Tuning an antibody against a DUF6504 protein

The surface this antibody covers is a patch of beta strands and neighboring loops on a DUF6504 domain-containing protein from Chloroflexota. Acidic and basic side chains lie there among leucines and aromatic rings.

Target sequence: MTRLLQPAERITVDLEDGAPVRFVWRGRDHRVLYLVNRWRADAEWWRVRQWREHYKLITDSGLLLVIYYDLSREAWYVQQVYD

Starting antibody Fv: VH: EVQLVESGGGLVQPGGSLRLSCAASGYDFSRYGLHWVRQAPGKGLEWVGYNVAKIGYINYNEKFKGRFTISSDKSKNTAYLQMNSLRAEDTAVYYCSRSSQGSHFKYWGQGTLVTVSS VL: DIQMTQSPSSLSASVGDRVTITCRASQAIDNFLAWYQQKPGKAPKLLIYSASWLQTGVPSRFSGSGSGTDFTLTISSLQPEDFATYYCQETESTPTTFGQGTKVEIK

All structures here are computer models, and every effect on binding is predicted from them rather than measured. Antibody residues are marked HC or LC for the heavy or light chain and numbered sequentially along each; unmarked residues are the target's.

Initially, the heavy chain surrounds E74 and the loop before it, while the light chain covers R10 to D14 and R22 to V24. Each step mutates the best design so far, called the reference, and only improvements are carried forward.

What do HC K54M and LC S50T do to the starting design?

Prediction: Binding is about unchanged, so neither is kept. Methionine rests against W51 as lysine did, suggesting that this contact needs no charge. The new threonine still touches T12 but loses serine's hydrogen bond to it. Other contacts also disappear, including the LC E92 salt bridge to R10, and it is unclear why these losses leave the outcome level.

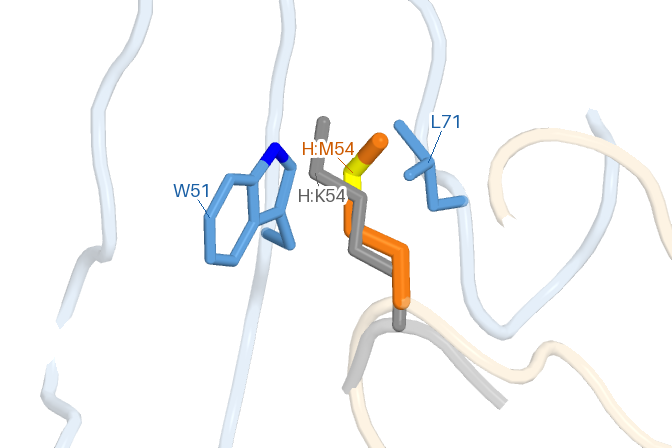
HC K54M beside W51 and L71, with the old side chain gray, the new one orange and target residues blue. The close-ups each come from a single predicted structure, whose polar contacts are dashed; a bond that most other predictions lack is treated as absent in the text.

How does HC Y50T fare alongside LC Y49H?

Prediction: The pair scores below the reference and is dropped. HC Y50 lies against E74 and hydrogen-bonds to the S72 backbone, while LC Y49 touches T12 and bonds to D14. The variant cannot be placed reliably, but shorter side chains plausibly fall short of these partners.

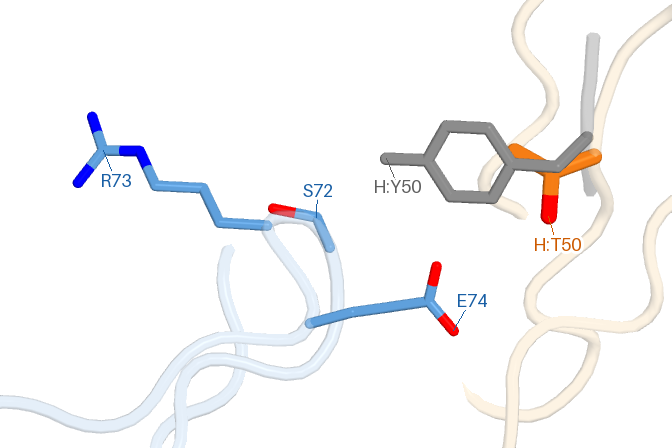
HC Y50T with S72, R73 and E74.

What if HC I55L is paired with HC S103R?

Prediction: Affinity increases, making this the new reference. Leucine keeps isoleucine's contacts with R49, W51, L71 and S72. In CDR-H3, serine's hydrogen bonding to the E74 backbone gives way to an arginine bond to the R73 backbone. Either mutation could supply the gain, which comes despite HC R31 and HC K54 now sitting near the like charges of R40 and R49.

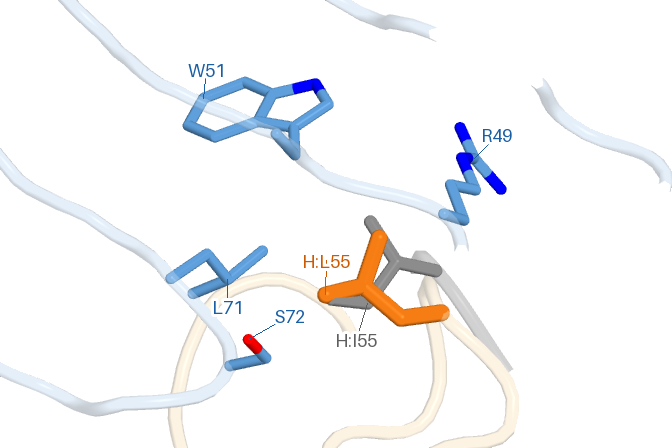
HC I55L among R49, W51, L71 and S72.

What follows from combining HC Y32D, HC S99G and HC R103Y?

Prediction: Binding is far weaker, and the reference stands. HC Y32 only grazes E74, but HC S99 hydrogen-bonds to it, and HC R103 bonds to the R73 backbone. No dependable structure emerges. Removing serine's hydroxyl while adding an acid nearby may make this site inhospitable to E74.

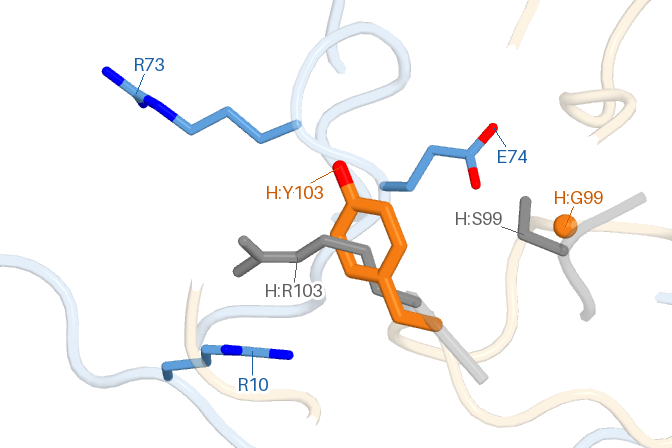
HC R103Y and HC S99G with R10, R73 and E74.

What does HC G33Y do alone?

Prediction: Affinity decreases sharply, so glycine stays. This CDR-H1 residue hydrogen-bonds to E74 through its backbone. The variant's position on the target is uncertain, but a bulky ring probably prevents the close approach that glycine allows.

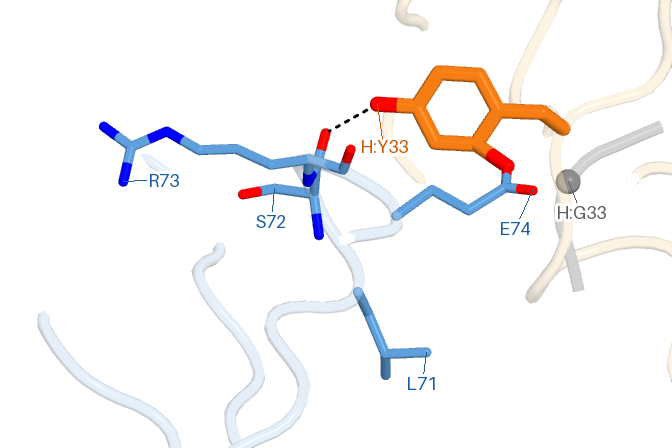
HC G33Y beside L71, S72, R73 and E74.

How about HC Q101R with LC T94E?

Prediction: The variant scores far below the reference and is set aside. HC Q101 touches L15 and makes a backbone hydrogen bond to W76, whereas LC T94, in CDR-L3, has no consistent target partner. Without a trustworthy model of the variant, the contacts cannot say which new charge is responsible.

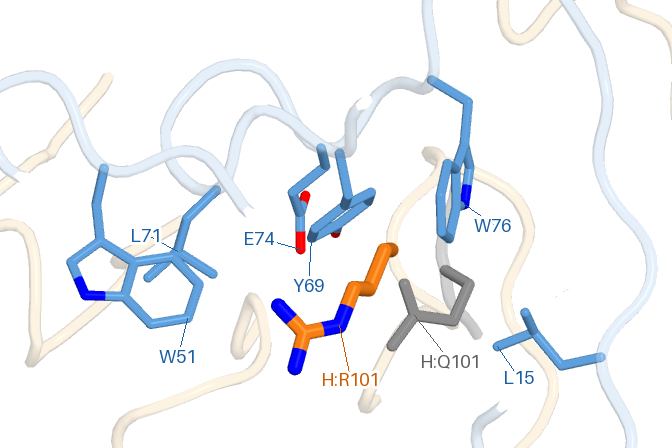
HC Q101R overlaid on the reference pose, near L15, Y69, E74 and W76.

Where do HC Y50E, HC L55V and LC F32M lead?

Prediction: Binding is much weaker, and none is retained. In the reference, HC Y50 meets S72 and E74, HC L55 sits against the W51 and L71 patch, and LC F32 covers R10, I11 and T12. The new arrangement is unresolved. Glutamate may repel E74, though reduced packing at the other positions could also matter.

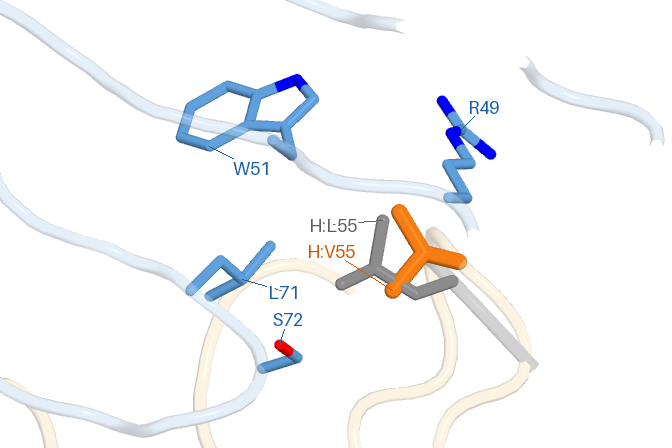
HC L55V overlaid on the reference pose, with R49, W51, L71 and S72.

What happens when HC Q101R comes with LC E92Y?

Prediction: The design binds more tightly and becomes the reference. Arginine preserves glutamine's contacts with L15 and W76, reaches Y69 and forms a salt bridge with E53, which HC R31 gives up. LC Y92 keeps the backbone bond to R10 but loses glutamate's salt bridge, while HC R103 gains one with E74. Arginine's long stem and charged tip seem suited to a hydrophobic patch bordered by an acid, although its contribution is not isolated.

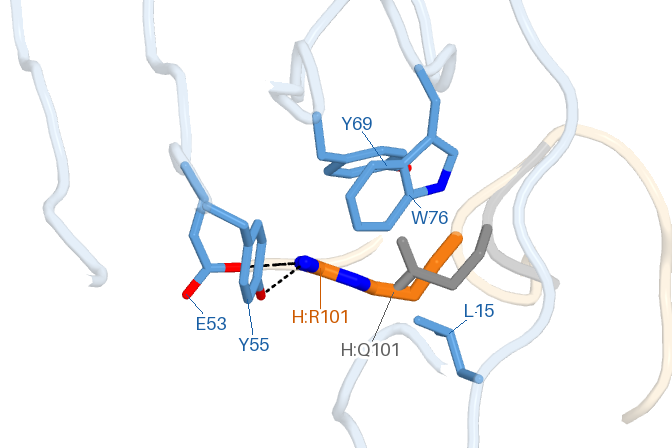
HC Q101R among L15, E53, Y55, Y69 and W76.

What is the effect of LC T94E by itself?

Prediction: Affinity decreases steeply, and threonine remains. It has no lasting target contact to lose, and the glutamate variant yields no reliable complex, so the contacts leave the drop unexplained. The result does suggest that this mutation contributed to the earlier loss alongside HC Q101R.

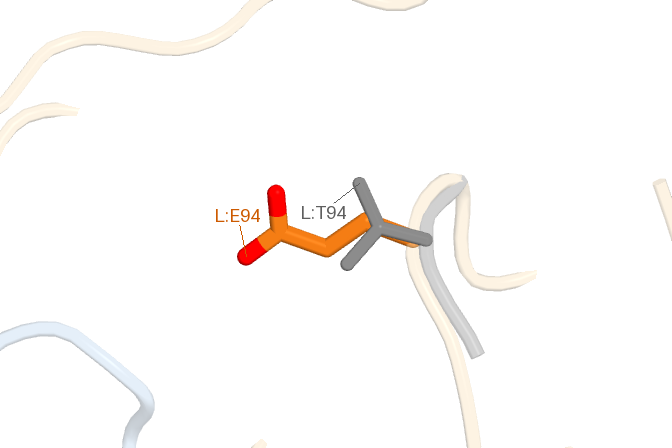
LC T94E overlaid on the reference pose, with no target residue close enough to draw.

How do HC H35N, HC S99H and LC N31T compare with the reference?

Prediction: Together they score far below it and are discarded. HC H35 and HC S99 both hydrogen-bond to E74, and LC N31 does so to T12. The replacements are polar too, but differ in reach and shape. Bond geometry may be the problem, though the variant's structure is too uncertain to tell.

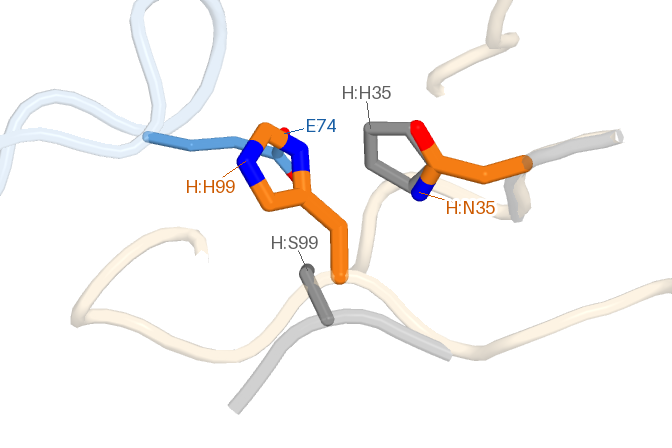
HC S99H and HC H35N overlaid on the reference pose beside E74.

What does HC L55T change?

Prediction: Binding is stronger, and threonine joins the reference. Leucine's packing against R49, W51, L71 and S72 is replaced by a hydrogen bond to S72. Elsewhere, HC R31 regains its E53 salt bridge and LC Y49 settles against D14. This lone mutation earns the credit, perhaps because a small hydroxyl-bearing side chain suits the polar loop and lets neighboring contacts adjust.

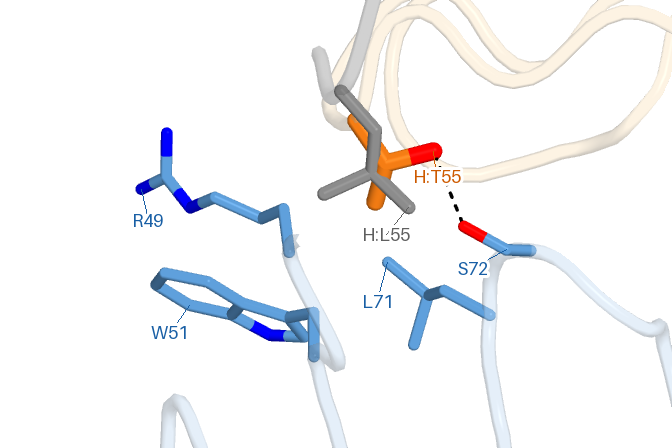
HC L55T with R49, W51, L71 and S72.

What comes of HC R31N, LC T94E and LC P95S together?

Prediction: Affinity increases, and all three are carried forward. Asparagine only brushes L71, giving up arginine's salt bridge to E53 but also its likely repulsion from R40. LC E94 now forms a salt bridge with R73, where threonine had no partner, and HC K54 and HC T55 pick up contacts with R49.

Neither proline nor serine at LC 95 steadily touches the target. Removing the rigid proline may let the loop aim the previously costly glutamate at R73, but no variant separates that effect from HC R31N.

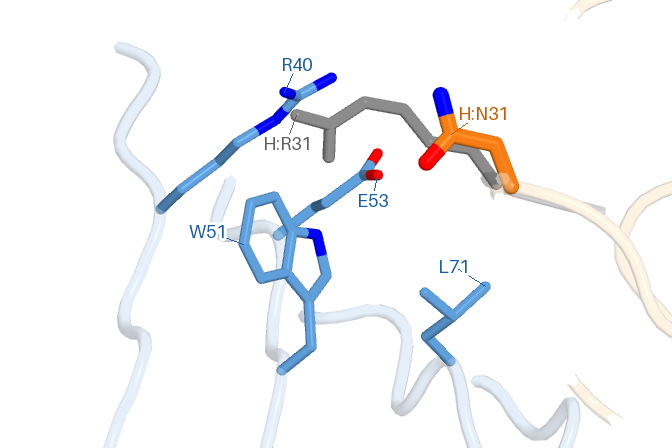
HC R31N with R40, W51, E53 and L71.

How does the design respond to HC R101L and HC G102P?

Prediction: It binds far more weakly, so the reference holds. Leucine retains the L15 contact but loses Y69, the E53 salt bridge and the backbone bond to W76. Proline presses against E74 and W76, where glycine only skimmed Y69 and E74, and may distort CDR-H3. The light chain also loses contacts with T12.

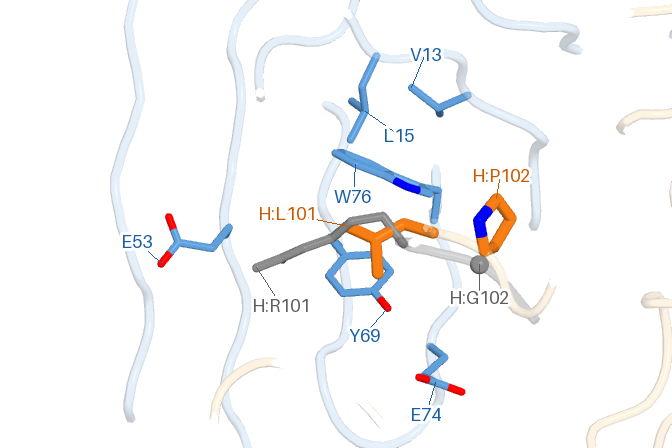
HC R101L and HC G102P near L15, E53, Y69, E74 and W76.

What about HC S99K, HC R101Y and LC N31F?

Prediction: This set scores far below the reference and is not kept. Lysine touches E74 without serine's hydrogen bond and, despite its charge, forms no salt bridge. Tyrosine keeps contact with L15, Y69 and W76 but loses E53. Phenylalanine stays against V24 and reaches G27 while forfeiting the bond to T12. The lost polar pairings probably outweigh the added packing and a new salt bridge from HC R103 to D14.

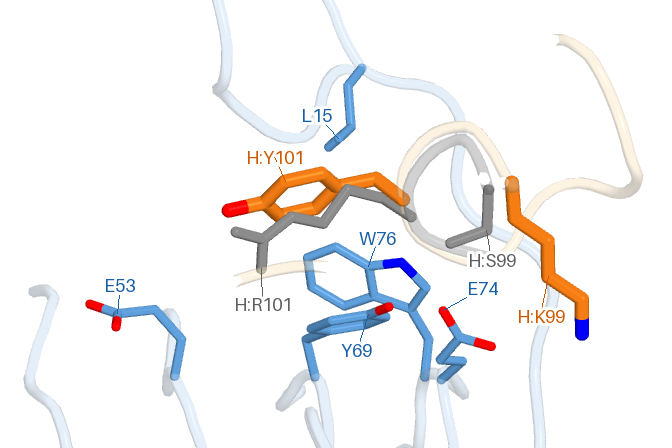
HC R101Y and HC S99K with L15, E53, Y69, E74 and W76.

What results from HC Y57F with HC S99V?

Prediction: Affinity decreases, leaving the reference in place. Each mutation removes a hydroxyl. Phenylalanine still lies against S72 and R73 but loses the hydrogen bond to R73, and valine touches E74 without bonding to it. Contact alone appears a poor substitute beside these charged residues, though the cost cannot be split between the mutations.

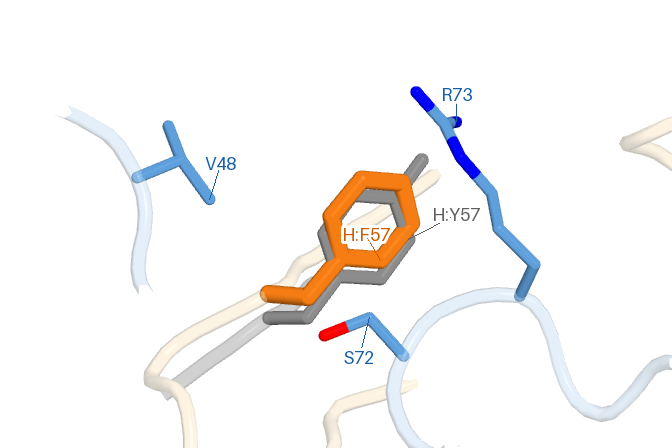
HC Y57F beside V48, S72 and R73.

The best design overall carries HC R31N, HC I55T, HC Q101R, HC S103R, LC E92Y, LC T94E and LC P95S. It is predicted to bind far more tightly than the start, and its interface is modelled with confidence.

Final sequence: VH: EVQLVESGGGLVQPGGSLRLSCAASGYDFSNYGLHWVRQAPGKGLEWVGYNVAKTGYINYNEKFKGRFTISSDKSKNTAYLQMNSLRAEDTAVYYCSRSSRGRHFKYWGQGTLVTVSS VL: DIQMTQSPSSLSASVGDRVTITCRASQAIDNFLAWYQQKPGKAPKLLIYSASWLQTGVPSRFSGSGSGTDFTLTISSLQPEDFATYYCQETYSESTTFGQGTKVEIK

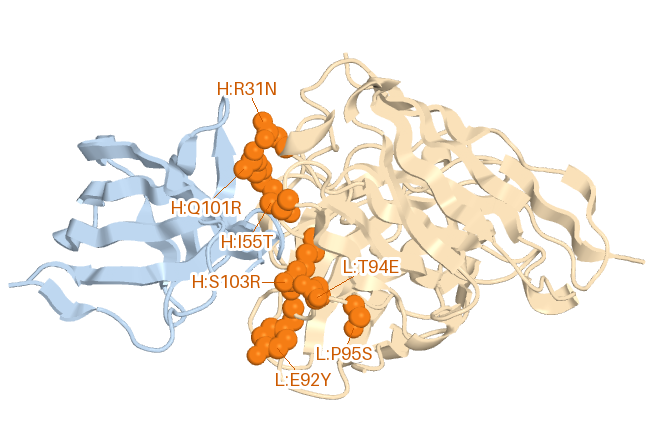
The whole final complex, with the target pale blue, the antibody pale orange and side chains that differ from the start as orange spheres.

The predictions favor a snug, polar site for E74, with glycine at HC 33, histidine at HC 35, tyrosine at HC 50 and serine at HC 99. Along the adjoining loop, they favor hydroxyls: threonine at HC 55 for S72 and tyrosine at HC 57 for R73. Arginine at HC 101 spans L15, Y69 and E53. On the light chain, the best model keeps aromatic rings at LC 32, LC 49 and LC 53 over the R10 to D14 stretch, with LC N31 bonding to T12. Most of these preferences are inferred from grouped mutations, and LC W53 is never varied.

The same predictions argue against bulk or negative charge around E74, and against trading hydrogen bonds and salt bridges for hydrophobic contact alone. Glutamate at LC 94 is favored only in the company of LC P95S and HC R31N, where it reaches R73.